# Fitting a helical minibinder to a methionine-rich sheet

The site on this target, a glyoxalase/fosfomycin resistance/dioxygenase domain-containing protein, posed a mixed chemical problem. Its strands displayed flexible methionines and branched valines among lysines and a glutamate, so a binder had to cover nonpolar surface without stranding charges away from water.

Target sequence: MENTMKKITPNIMVADVNATINYYKNNLDFQIVMGVSEQKEVKMGDTATETILTWAMIKKDDVEIMLQRKDSMIEELSEFKGLKIGGTFTMYISMQDVKNFYDKIKDKVEIIKEIHKTFYGADEFVIKDLNGYIIYFAEAQNG

Starting minibinder, 84 residues: GGEEYAAMRKEIAEDLRRFLIVFDTFFDTDDPEYKEMKKAVKEATERGDLKKAVRTMIKYLKKFGKRELFKQIIKLLEKYLKML

All structures were computed, and every effect came from comparing predicted interfaces rather than from measurement. Each mutant was built on the best binder so far, the working design, and judged against it.

## Phe19 to Tyr

Phe19, in the binder's first helix, lay against the target's Met34 and Met44. With tyrosine there, the mutant ranked far lower. Tyr19 kept only Met44, and new hydrogen bonds from binder Gln72 to the target backbone did not compensate. The hydroxyl probably suited the methionine patch poorly.

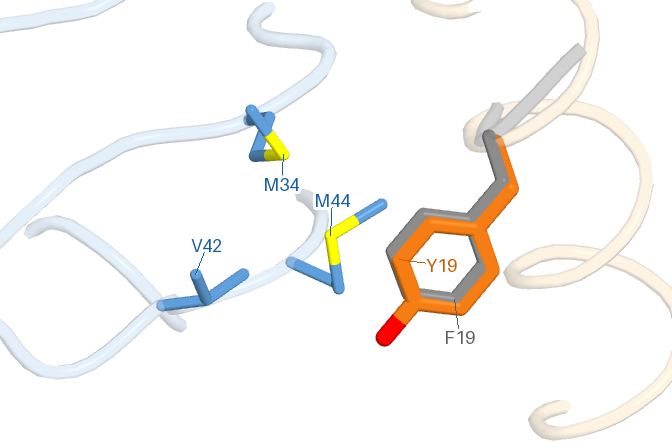
Phe19 to Tyr, with the old side chain gray, the new one orange, and target Met34, Val42 and Met44 blue. Here and below, any dashes link polar atoms that lie close in one sampled model; the text goes by what most predictions agree on, which may be fewer bonds.

## Asp15 to Glu, Val22 to Ala, Gln72 to Leu

Binder Asp15 rested on target Met44 and Val22 on target Met34, while Gln72 grazed target Lys40 and Val42. Predicted binding was greatly reduced. Glu15 kept Met44 and Leu72 reached Lys40, but Ala22 only skimmed the sheet, suggesting lost nonpolar packing as one cause.

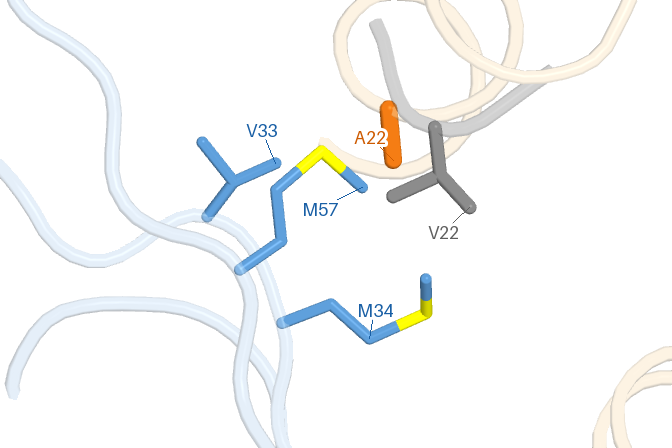
Val22 to Ala, with target Val33, Met34 and Met57.

## Phe26 to Met, Gln72 to Glu, Leu76 to Met

All three binder residues made glancing contacts: Phe26 with target Met66, Gln72 with Lys40 and Val42, and Leu76 with Val42 and Met44. The predicted effect was negative. Met76 settled on Met44, but Met26 had no stable partner and binder Ile73 lost target Met34. No single change could be blamed.

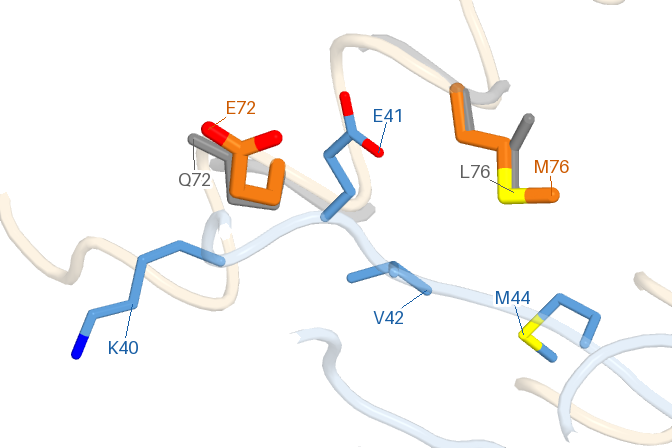
Gln72 to Glu and Leu76 to Met, with target Lys40, Glu41, Val42 and Met44.

## Phe19 to Val, Thr25 to Tyr, Asp30 to Trp

Phe19 spanned target Met34 and Met44, Thr25 touched target Met57, and loop residue Asp30 formed a salt bridge with target Lys6. This mutant was far inferior by the score. Tyr25 reached target Thr9 and Met66, but Val19 missed Met34 and Trp30 traded the salt bridge for packing. Shortening residue 19 may have contributed.

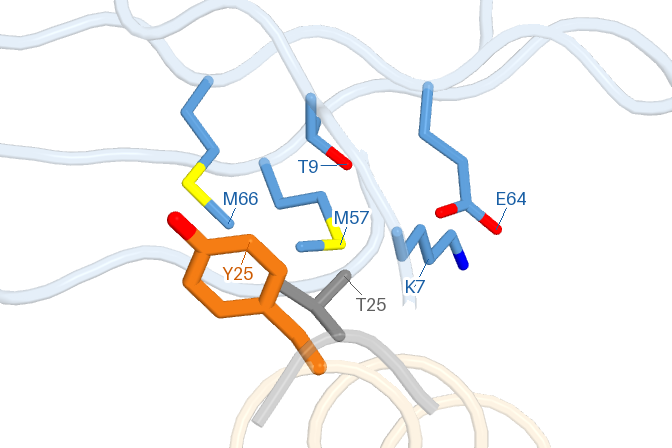
Thr25 to Tyr, with target Lys7, Thr9, Met57, Glu64 and Met66.

## Tyr80 to Pro

Tyr80, in the binder's fourth helix, brushed target Met44. The proline mutant was predicted to bind worse. Pro80 made no lasting contact, and binder Ile73 lost target Val42. Lacking a backbone amide hydrogen, proline probably disturbed the helix.

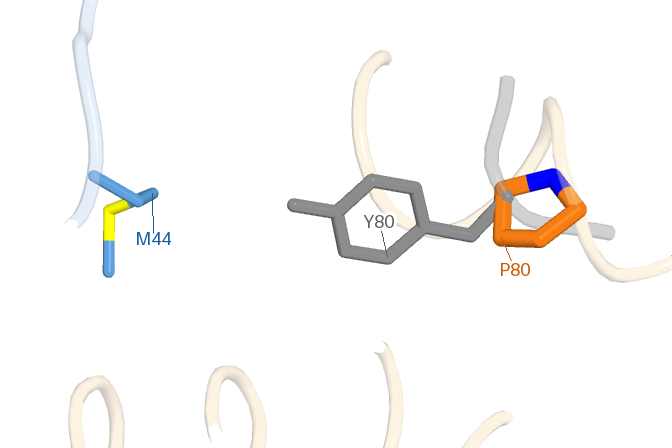
Tyr80 to Pro, with target Met44.

## Asp15 to Glu, Ile21 to Glu, Phe26 to Tyr

Binder Ile21 sat against target Val33 and Lys59, Asp15 met target Met44, and Phe26 grazed target Met66. The mutant ranked much lower. It could not be placed reliably on the target, so no contacts explained the loss.

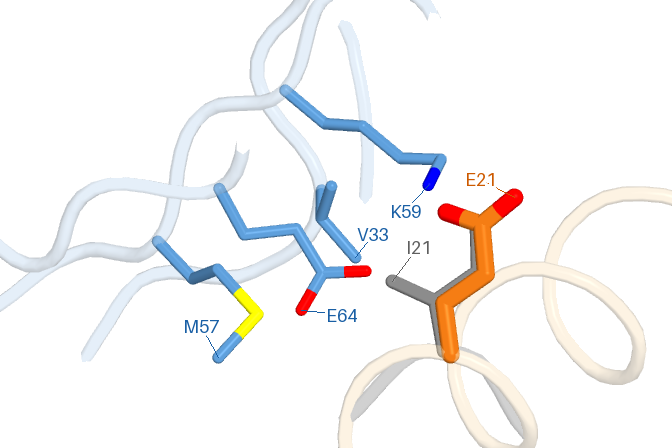
Ile21 to Glu, laid onto the earlier design's pose, with target Val33, Met57, Lys59 and Glu64.

## Glu14 to Lys, Asp15 to Asn, Arg18 to Leu

Binder Glu14 had no regular partner, Asp15 touched target Met44, and Arg18 lay across target Val33, Met44 and Gly45. Predicted binding was essentially unchanged. Lys14 brushed target Asp46, Asn15 held Met44, and Leu18 kept Val33 and Met44. Arginine's hydrocarbon stretch may have mattered more than its charge.

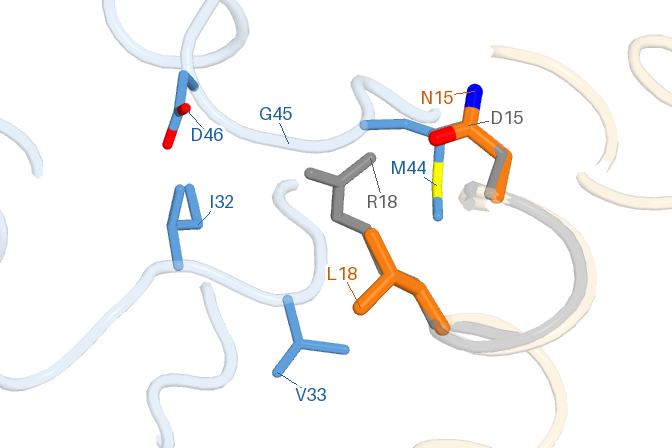
Arg18 to Leu and Asp15 to Asn, with target Ile32, Val33, Met44, Gly45 and Asp46.

## Ile21 to Glu, Lys42 to Glu, Leu69 to Ile

Ile21 contacted target Val33 and Lys59, Leu69 contacted target Met34, and the binder's Lys42 had no steady partner on the target. Together the changes had a negative predicted effect. Ile69 added target Val36, while Glu21 gained a salt bridge to Lys59 but lost Val33. The ion pair perhaps failed to repay the lost nonpolar burial.

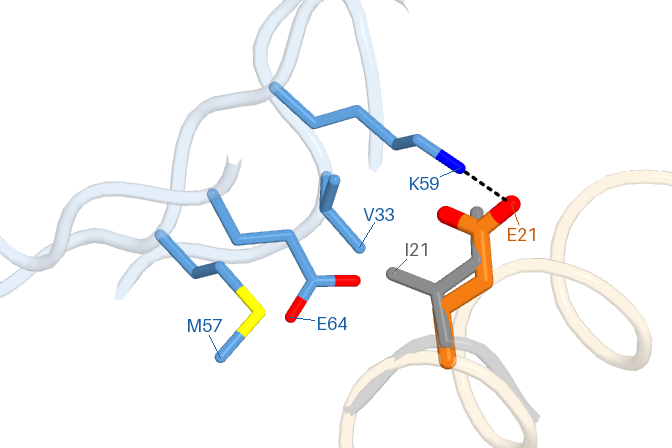
Ile21 to Glu, with target Val33, Met57, Lys59 and Glu64.

## Thr25 to Lys

Binder Thr25 leaned on target Met57. Substituting lysine reduced predicted binding. Lys25 kept Met57 and added target Thr9, so the cost plausibly came from bringing positive charge near methionines and the target's own lysines.

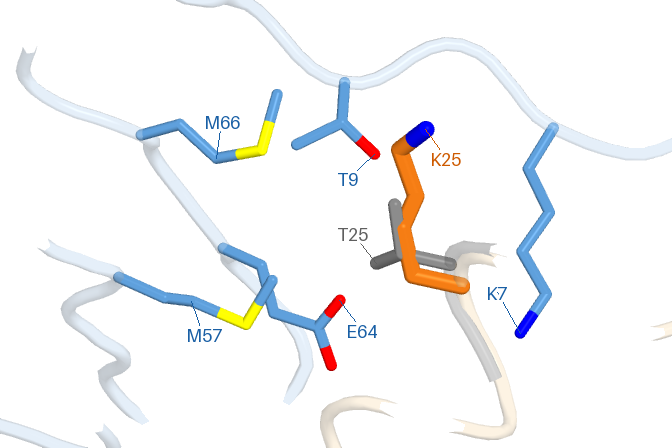
Thr25 to Lys, with target Lys7, Thr9, Met57, Glu64 and Met66.

## Asp24 to Val, Asp30 to Ser, Leu76 to Tyr

Asp24 grazed target Lys7, Asp30 paired with target Lys6, and Leu76 skimmed target Val42 and Met44. The mutant ranked about level with the working design. Val24 and Tyr76 pressed closer to those partners, and Ser30 hydrogen-bonded to Lys6, but binder Ile73 lost Val42. Gains and losses may have cancelled.

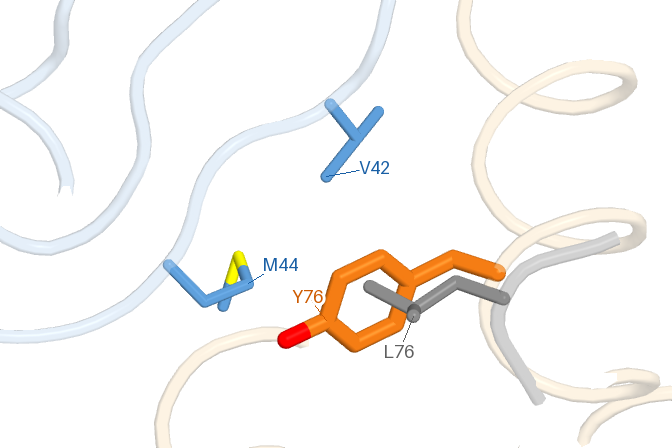
Leu76 to Tyr, with target Val42 and Met44.

## Thr25 to Val

Binder Thr25, resting on target Met57, was exchanged for similarly shaped valine. The predicted effect was neutral. Val25 kept that contact, suggesting that the hydroxyl was dispensable in this design.

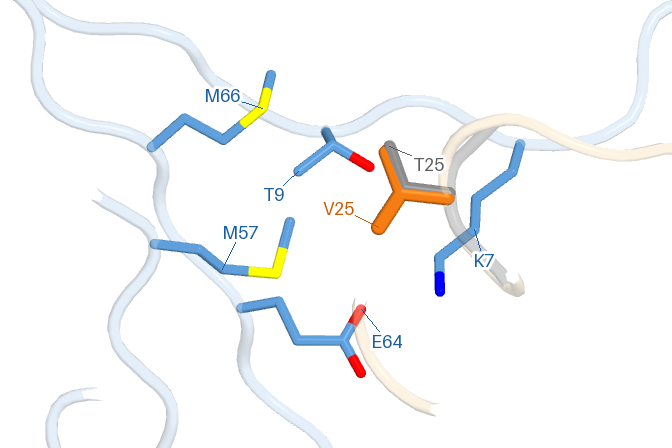
Thr25 to Val, with target Lys7, Thr9, Met57, Glu64 and Met66.

## Asp30 to Leu

Leucine replaced binder Asp30, a salt-bridge partner of target Lys6. Predicted binding stayed about the same. Leu30 hardly reached the lysine, so the bridge apparently contributed little, perhaps because binder Asp28 also paired with it.

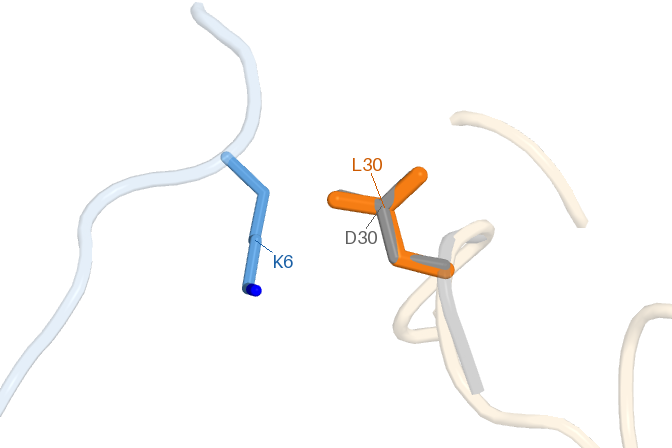
Asp30 to Leu, with target Lys6.

## Asp15 to Asn, Val22 to Gln, Phe26 to Tyr

Binder Asp15 and Val22 touched target Met44 and Met34 respectively, and Phe26 brushed target Met66. The mutant was predicted to bind far worse. No trustworthy pose emerged. A polar amide facing Met34 was a possible cause, though not an isolated one.

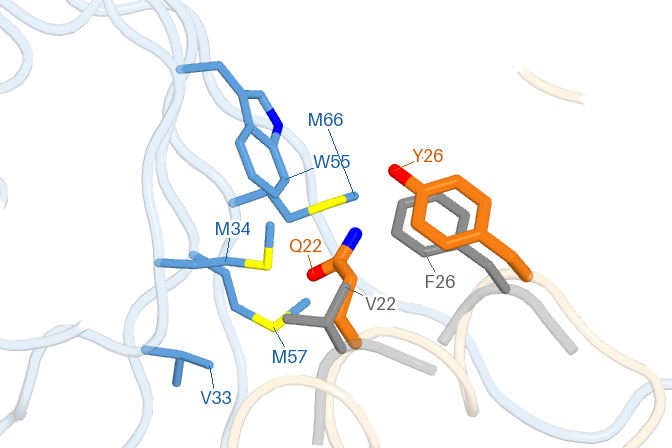
Val22 to Gln and Phe26 to Tyr, with target Val33, Met34, Trp55, Met57 and Met66.

## Arg18 to Trp, Asp30 to Glu, Leu76 to Gln

Arg18 covered target Val33, Met44 and Gly45, Asp30 bridged to target Lys6, and Leu76 grazed target Val42 and Met44. By the score, this combination was inferior. Trp18 lay on target Gln31 and Val33, leaving Met44 and Gly45, while Glu30 and Gln76 made only faint contacts. The rigid indole possibly could not follow arginine's path.

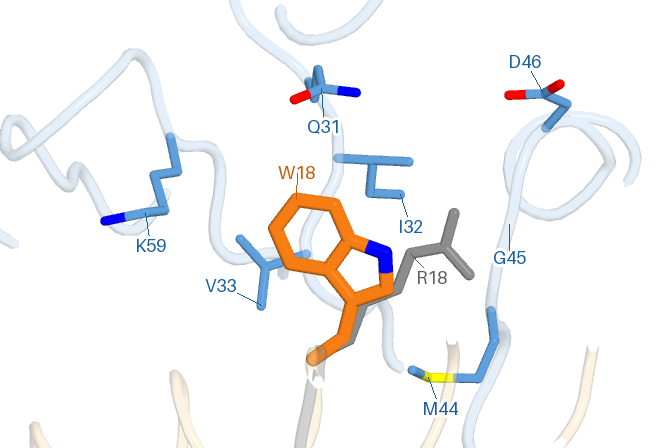
Arg18 to Trp, with target Gln31, Val33, Met44, Gly45 and their neighbors.

## Arg18 to Glu, Ile21 to Leu, Ile73 to Leu

Binder Arg18 and Ile21 shared target Val33, and Ile73 lay on target Met34 and Val42. The predicted effect was strongly negative. The binder's placement was too uncertain to distinguish the charge reversal from the altered branching.

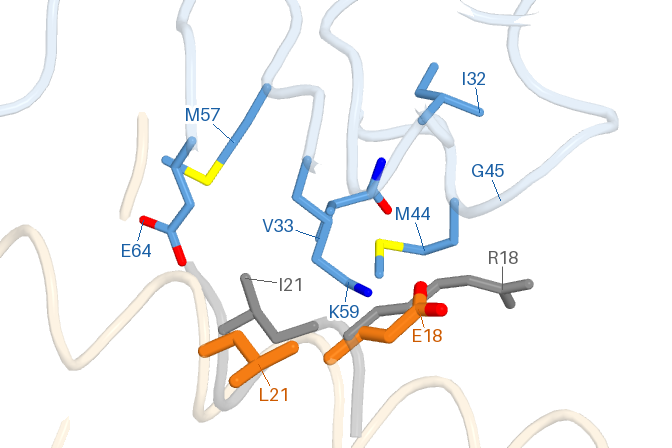
Arg18 to Glu and Ile21 to Leu, with target Val33, Met44, Gly45, Lys59 and their neighbors.

## Asp24 to Gln

The working design was still the starting sequence, whose Asp24 just reached target Lys7. With glutamine, it ranked higher, and the change was carried forward. Gln24 lay along Lys7 and hydrogen-bonded to target Glu64. Binder Thr25 moved from target Met57 to Met66 and hydrogen-bonded to target Thr9. Removing a negative charge near Glu64 probably helped, although valine had brought no net gain alongside other changes.

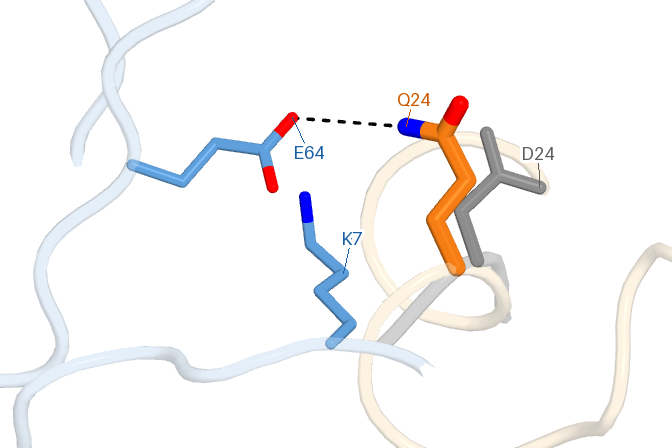
Asp24 to Gln, with target Lys7 and Glu64.

## Asp15 to Asn, Phe19 to Met, Gln72 to Leu

Asp15 touched target Met44, Phe19 spanned target Met34 and Met44, and Gln72 skimmed target Lys40, Glu41 and Val42. Predicted binding improved, and all three changes joined the working design. Asn15 kept Met44, Leu72 rested on Lys40, and Met19 held both methionines, as neither tyrosine nor valine had. Binder Phe26, Leu69 and Leu76 gained target Met66, Trp55 and Val42 respectively, with Leu69 leaving Met34. Flexible methionine may have let the helices settle, but the credit could not be divided.

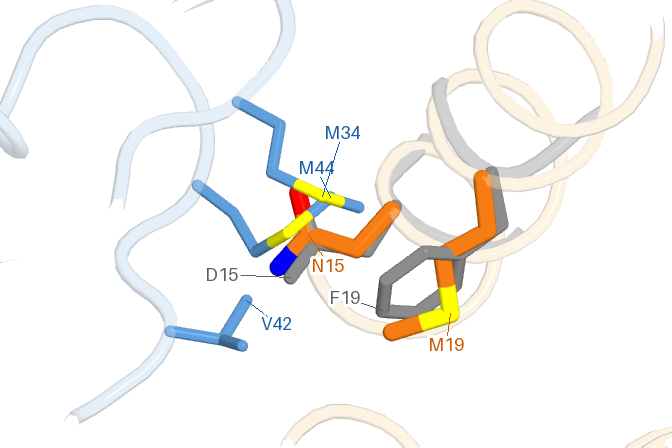
Phe19 to Met and Asp15 to Asn, with target Met34, Val42 and Met44.

## Gln24 to Ala

In the new working design, Gln24 only brushed target Lys7 and Glu64. Trimming it to alanine left predicted binding about unchanged, and glutamine was retained. Ala24 merely grazed Lys7, suggesting that losing aspartate had mattered more than gaining a hydrogen bond.

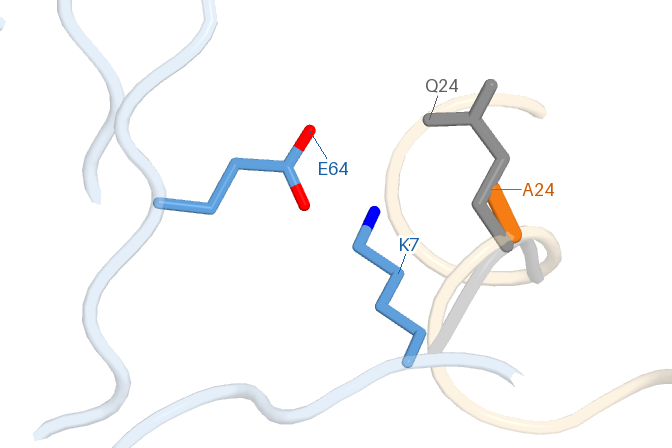
Gln24 to Ala, with target Lys7 and Glu64.

## The resulting design

The best design carried Asp15 to Asn, Phe19 to Met, Asp24 to Gln and Gln72 to Leu. It ranked far higher than the start, with a confidently predicted interface.

Final sequence: GGEEYAAMRKEIAENLRRMLIVFQTFFDTDDPEYKEMKKAVKEATERGDLKKAVRTMIKYLKKFGKRELFKLIIKLLEKYLKML

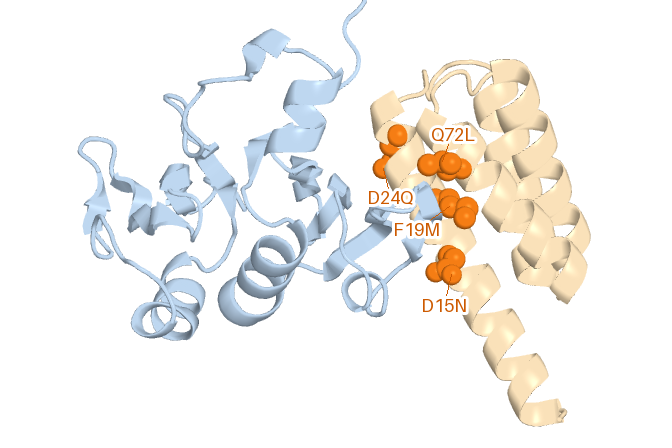
The final complex, with the target pale blue, the binder pale orange, and side chains differing from the start as orange spheres.

## What the predictions favored

The predictions favored nonpolar coverage of the target's methionines and valines. On the binder's first helix, that meant a residue 19 reaching both target Met34 and Met44, branched hydrophobic residues at 21 and 22, an aliphatic stretch at 18, and compact threonine or valine at 25. Asn15 and Phe26 flanked this face. From the fourth helix, Leu69, Leu72, Ile73 and Leu76 covered target Trp55, Lys40, Met34, Val42 and Met44. At the edge, neutral glutamine or alanine suited binder position 24, while position 30 did not need its charge.

Single changes argued against tyrosine at 19, lysine at 25 and proline at 80. Combined changes argued, less certainly, against shrinking 19 or 22, placing glutamate at 18 or 21, putting tryptophan at 18, or adding polar groups at 22 and 26.